# Designing a minibinder for a putative zinc protease

The target is a putative ATP-dependent zinc protease domain-containing protein from Desulfuromonadia, possibly a single domain of it.

Target sequence: MKKNKNSLLVDVGWCEWVSFPALKIPAIEAEIINEARQSILYIFDYSTFKEGEDLMISFGVHPIQKTDEVEVYSVVPVTTRRLLNIPDGGREWCYVIETEMRIGSMKKNIELTLVKHDSTLFRLQLAPKTIKSLVRLNPQKSYLTGQILNNYIPSIACNEV

Starting binder: QKKKRPYIFMFRDFDKDFDDDEVLSYMILFFEAFLKDVDIDEKTEKKIDEKIKKLKKKKKKRQ

Structure prediction before any mutation:
């Protein structure tokens, strides 16, 4: 049962590796959430400033799950602000940026809503509308576009001659 | 077009803090991808090379 009929859709699981070249994030794990209305990048810190007439945001990301040891800060223009419902029942204005996302062989400019919160396992959550025209989601599988560890396992049998 | 936006890349000394082989392997892959794909200055590149060496050494010790 293969659906390889020149489809433009890429098979993805409920979680995948992605990259954001303009944010200096070469690899980050994404959770794809059917119920999500916004694609969210969870950040641990941010500040804004003007560069000429442009509103800029400087923000920090922990791109590696299970650790906060690596911090990547990026500076990009703010596209807009968006009011989000937060889990605690309130609402909060969050900044939105636009950036290129890469997943598997696909590239797409997407919107990311930046939410200050540092207790999430997945720092990146993708909403269906961000990827829907390009992917076919299989919620019972994961890492269908590849795993970084599998692609970079140096000769584990390095005692071969 | 040049990418003129500043960035800050920081990492802690984790030689003493990691007990998870999967996290160690990911950190090595992440830093190697960072060196390959991100335009960084020479001083930062050297620091990252040093950290990769330490991570690889720590991974060998745990095996």

All structures and binding effects here are computed, not measured.

## Trial 1

The changes p.Glu32Gln + p.Ala33Leu alter the binder's first helix. The starting design, our baseline, cannot be placed reliably on the target, so its residues have no known partners. Predicted affinity is about the same. Removing a charge and adding hydrophobic bulk leaves the placement unresolved.

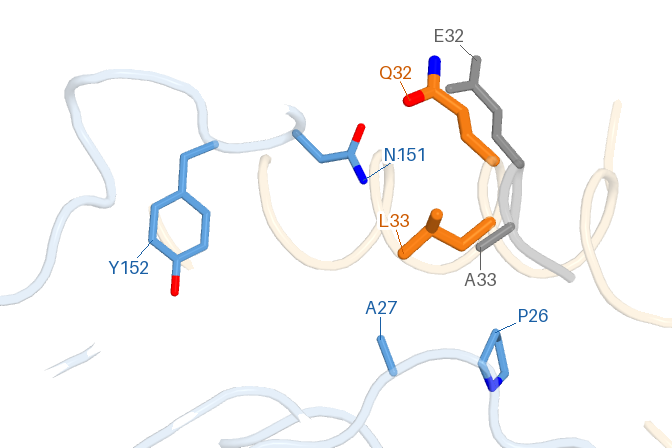
Changes p.Glu32Gln + p.Ala33Leu near target Pro26, Ala27, Asn151 and Tyr152, with old side chains gray, new ones orange and target residues blue. These views use one predicted model apiece and draw its polar contacts as dashes; the text follows the consensus of the predictions, so the two can differ.

## Trial 2

Next, p.Glu22Asn + p.Asp37Ser neutralizes two acids in that helix, neither with known contacts. Predicted affinity hardly moves, and no dependable binding mode appears.

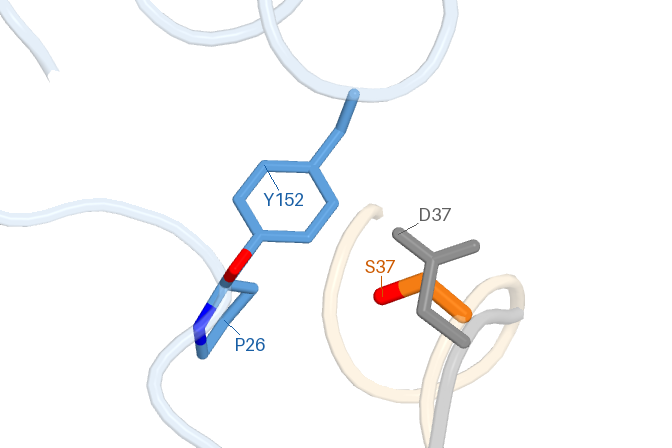
Change p.Asp37Ser with target Pro26 and Tyr152.

## Trial 3

In p.Arg12Lys + p.Glu32Gln, a loop arginine and the helix glutamate are replaced, both without assigned partners. Predicted affinity stays level, so the baseline stands. This variant does settle onto the target: binder Lys12 forms a salt bridge with target Asp68 and backbone hydrogen bonding with Glu69, while Gln32 makes no lasting contact.

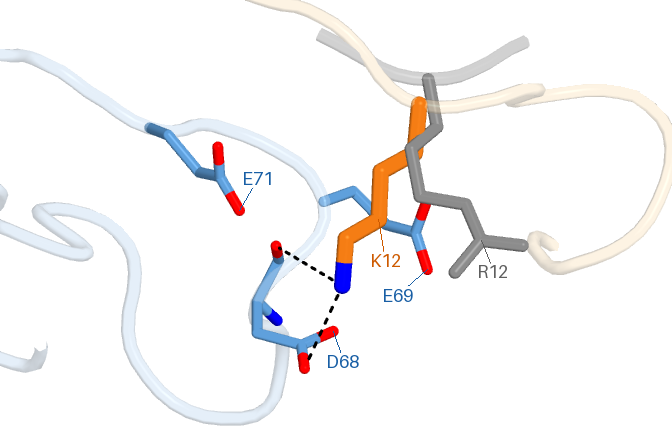
Change p.Arg12Lys with target Asp68, Glu69 and Glu71.

## Trial 4

With p.Leu29Thr + p.Phe30Glu, two hydrophobic residues of the first helix, their contacts unknown, become polar. The variant is expected to be a weaker binder. Its placement is uncertain, but it may have lost a surface useful for folding or binding.

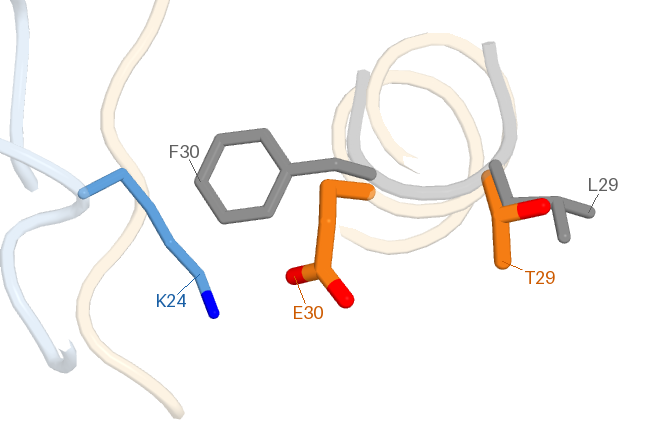
Changes p.Leu29Thr + p.Phe30Glu with target Lys24, the old binder overlaid on the new pose.

## Trial 5

The change p.Pro6Asp swaps a rigid loop residue with no established partner for an acid. Predicted affinity is essentially unchanged, and the binding mode remains undefined.

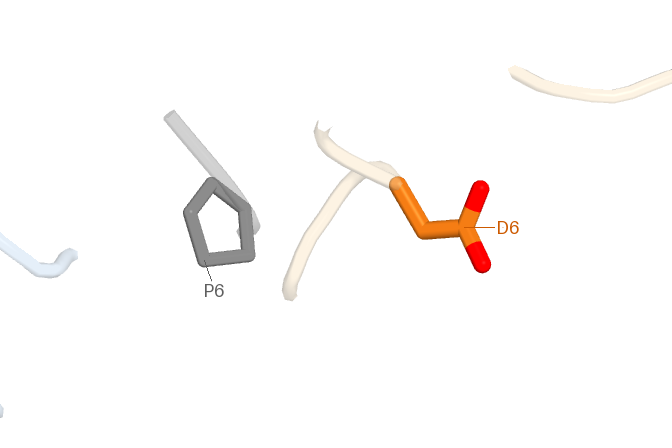
Change p.Pro6Asp, the old binder overlaid on the new pose, with no target residue near enough to draw.

## Trial 6

Here p.Glu32Met makes a charged helix position, contacts unknown, hydrophobic. Predicted affinity falls. With neither design reliably placed, contacts cannot say why.

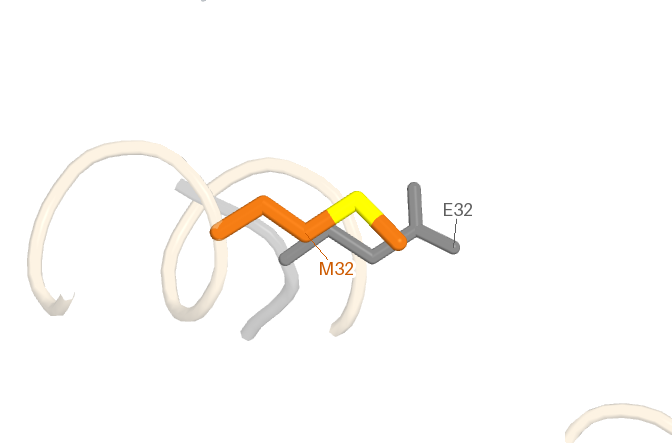
Change p.Glu32Met, the old binder overlaid on the new pose, with no target residue in range.

## Trial 7

The pair p.Arg12Lys + p.Lys56Phe alters the loop and the second helix, where the baseline has no assigned contacts. Predicted affinity is lower, and the docking seen with Lys12 in trial 3 does not recur. A phenylalanine may be unwelcome in this lysine-rich helix, though it is not tested alone.

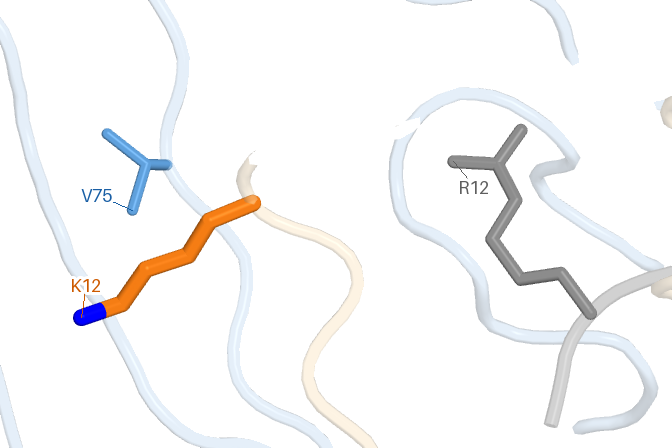
Change p.Arg12Lys with target Val75, the old binder overlaid on the new pose.

## Trial 8

Two earlier changes meet in p.Pro6Asp + p.Glu32Gln, again at residues without known partners. Predicted affinity holds steady, and the binder still finds no definite position.

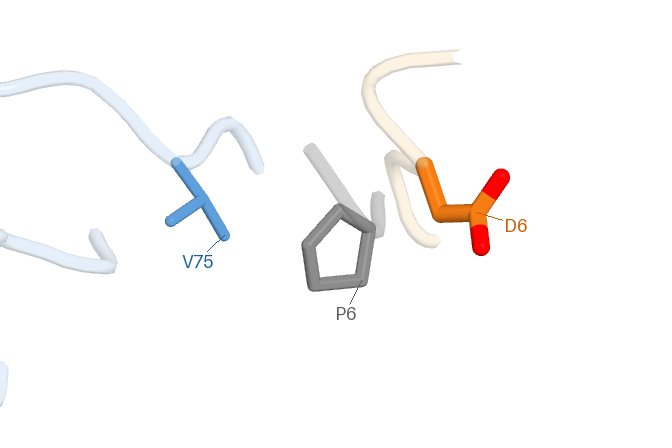
Change p.Pro6Asp with target Val75.

## Trial 9

The change p.Glu32Lys reverses the charge of the helix glutamate, whose surroundings remain undefined. Predicted affinity is similar, and the placement stays uncertain. Since lysine and glutamine are tolerated while methionine fares worse, polarity may matter more here than charge.

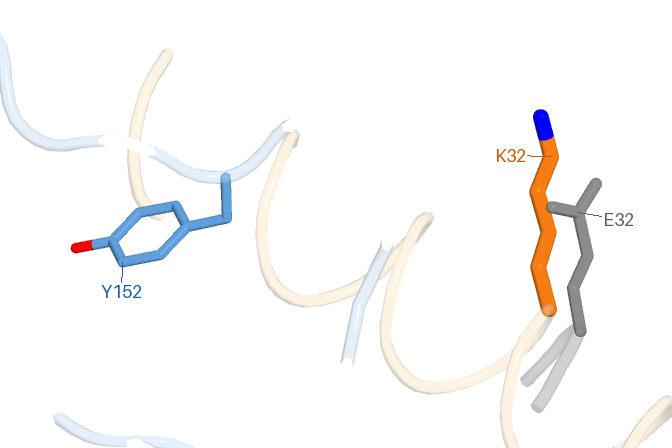
Change p.Glu32Lys with target Tyr152.

## Trial 10

In the binder's strand, p.Met10Lys replaces a methionine with no assigned contacts. Predicted affinity rises, and this variant becomes the baseline. The binder now docks convincingly, with Lys10 lying against target Tyr73 and pairing backbone to backbone with Glu71. Methionine has the same backbone groups, so lysine presumably helps indirectly, perhaps by favoring this alignment beside an acidic target strand.

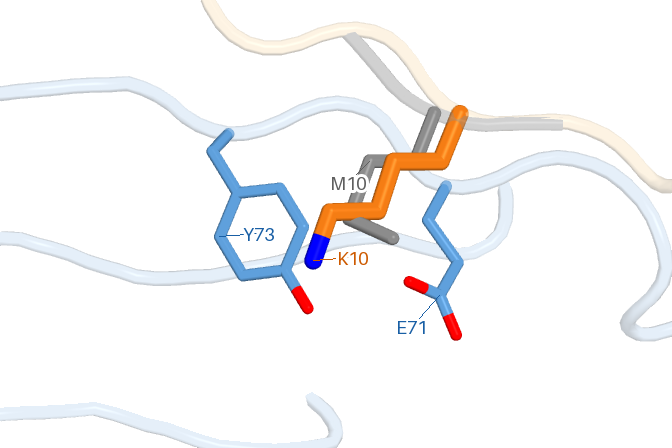
Change p.Met10Lys with target Glu71 and Tyr73.

## Trial 11

The changes p.Arg5Ser + p.Phe30Gln replace two interface residues. Loop Arg5 forms a salt bridge with target Glu51 and touches Val75; helix Phe30 rests on target Pro26, Pro63, Ile64 and Val70. Predicted affinity is about the same, and the baseline stays.

The binder shifts. Ser5 makes no steady contact, while Gln30 touches target Pro26 and hydrogen bonds to the Lys24 backbone. Binder Tyr26 gains target Pro26 and Ala27, but binder Ile8 loses its backbone pairing with Tyr73, and Phe9 leaves Val70 and Val72. The gains apparently offset the losses.

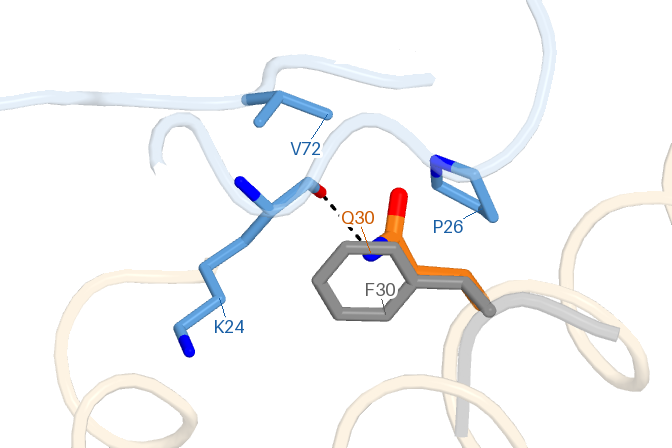
Change p.Phe30Gln with target Lys24, Pro26 and Val72, the old binder overlaid on the new pose.

## Trial 12

In p.Tyr26Phe + p.Lys59Val, first-helix Tyr26 starts against target Trp17, while second-helix Lys59 has no steady partner. Predicted affinity barely differs, and neither change is kept. Phe26 touches target Trp17, Glu29 and Tyr152; Val59 stays unengaged. Binder Leu29 gains target Tyr152 as Met27 loses Val70. The tyrosine hydroxyl seems dispensable.

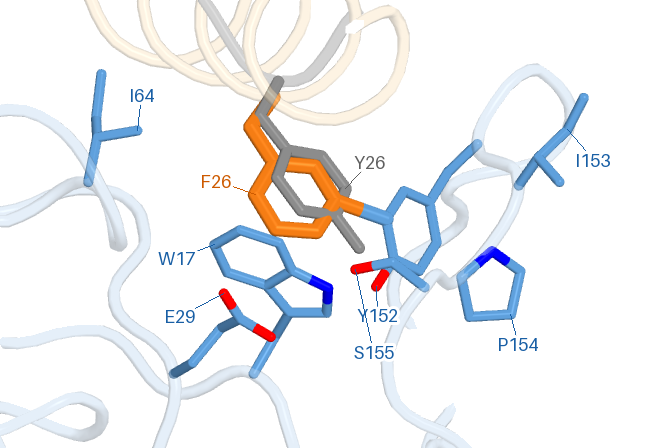
Change p.Tyr26Phe with target Trp17, Glu29, Ile64 and Tyr152 to Ser155.

## Trial 13

Now consider p.Arg12Lys + p.Tyr26Lys. Binder Arg12 has a salt bridge to target Asp68 and backbone pairing with Glu69, and Tyr26 leans on target Trp17. Predicted affinity is much higher, making this the new baseline.

Lys12 keeps those interactions and also reaches target Glu71. Lys26 retains Trp17, adding a salt bridge to target Glu29 and a hydrogen bond to Gln65, and binder Leu29 now meets Trp17 too. Lysine plausibly suits position 26 because its carbon chain can lie on the ring while its amine reaches the acid. Neither change is tested alone, however, so the gain belongs to the pair.

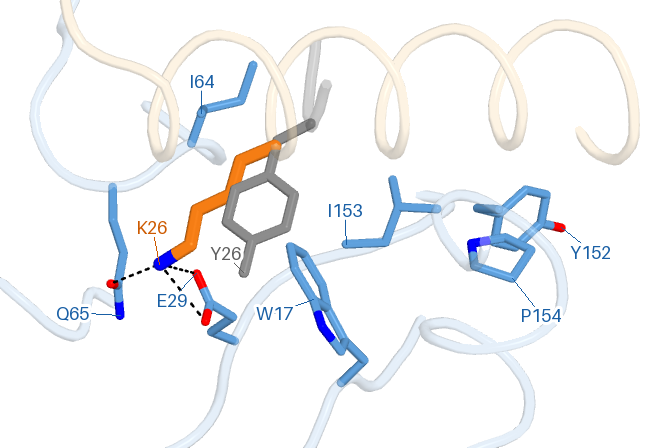
Change p.Tyr26Lys with target Trp17, Glu29, Ile64, Gln65 and Tyr152 to Pro154.

## Trial 14

The changes p.Lys26Tyr + p.Glu32Val restore the tyrosine and put valine in the first helix. Binder Lys26 engages target Trp17, Glu29 and Gln65, whereas Glu32 has no steady contact. Predicted affinity falls sharply, and the variant is discarded.

The binder can no longer be placed reliably. Losing the salt bridge probably hurts, but earlier designs dock with Tyr26. Valine may contribute too: it is a poor helix former, and hydrophobic like the methionine of trial 6.

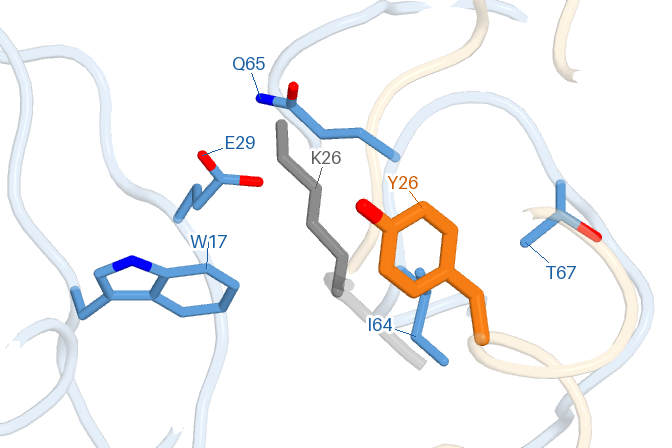
Change p.Lys26Tyr with target Trp17, Glu29, Ile64, Gln65 and Thr67, the variant overlaid on the earlier design's pose.

## Trial 15

In p.Phe9Ile + p.Ala33Leu, strand residue Phe9 starts on target Val70 and Val72, and helix residue Ala33 on target Pro26. This variant is expected to be a stronger binder and becomes the baseline.

Ile9 keeps both valines, Leu33 extends from Pro26 to target Ile148, and binder Phe30 gains Val72. Better hydrophobic fit seems to outweigh the loss of Lys12's salt bridge and backbone pairing and of Lys26's bond to Gln65. The two changes cannot be credited separately. Leu33 brings no gain in trial 1, so any benefit may require an already docked binder.

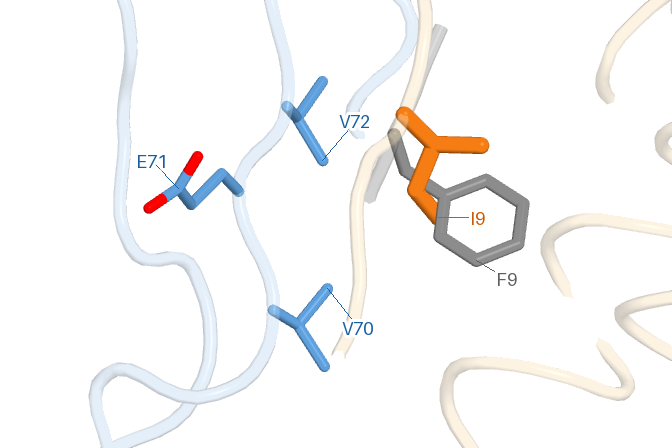
Change p.Phe9Ile with target Val70, Glu71 and Val72.

## Trial 16

The pair p.Tyr7Arg + p.Lys16Asn alters two loop residues that only graze target Tyr73 and Glu69, respectively. Predicted affinity is about unchanged, so the baseline stays. Arg7 and Asn16 brush the same partners just as lightly, suggesting that these positions contribute little.

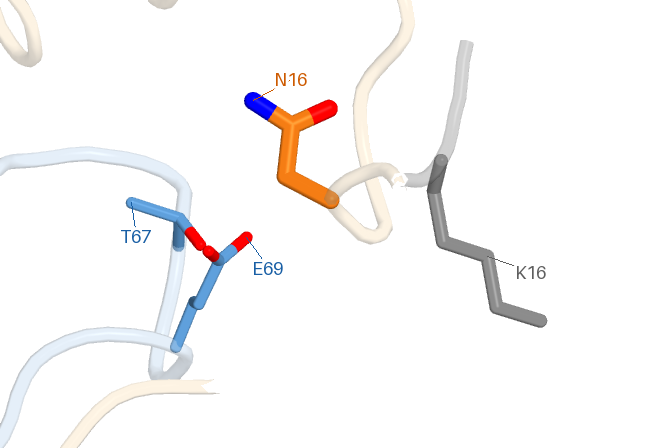
Change p.Lys16Asn with target Thr67 and Glu69.

## The final design

The best design comes from trial 15 and carries p.Phe9Ile + p.Met10Lys + p.Arg12Lys + p.Tyr26Lys + p.Ala33Leu. Its predicted affinity is far higher than the starting design's, and its interface is modelled with confidence.

Final binder: QKKKRPYIIKFKDFDKDFDDDEVLSKMILFFELFLKDVDIDEKTEKKIDEKIKKLKKKKKKRQ

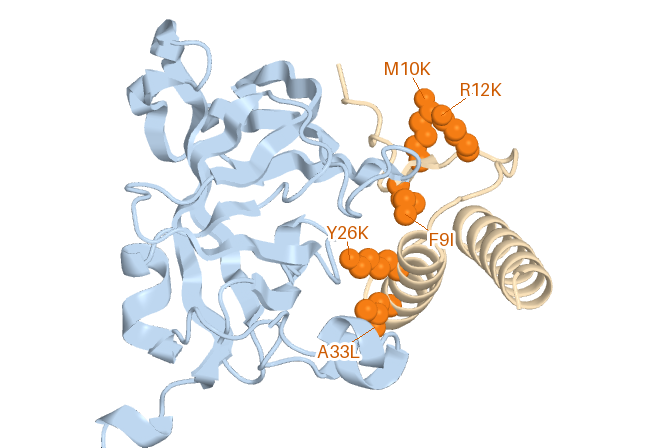
The final complex, with the target pale blue, the binder pale orange and side chains that differ from the start as orange spheres.

## What this target wants from a binder

The predictions favor strand pairing, with binder Ile8 and Lys10 hydrogen bonding through their backbones to target Tyr73 and Glu71. Position 10 does better with lysine than methionine, while hydrophobic residues at 9 and 11 cover the target's strand valines.

They also favor a hydrophobic helix face. Binder Phe30 spans target Pro26, Pro63, Ile64, Val70 and Val72, flanked by Met27, Phe31, Leu33 and Phe34, while Leu29 meets target Tyr152. Complementary charges border this patch: binder Lys26 pairs with target Glu29 beside Trp17, Lys12 lies against target Glu69, and binder Asp20 pairs with target Lys66.

The models argue against hydrophobic residues at binder position 32. More tentatively, since the changes come in pairs, they disfavor returning to tyrosine at 26, putting phenylalanine at 56, and combining threonine at 29 with glutamate at 30.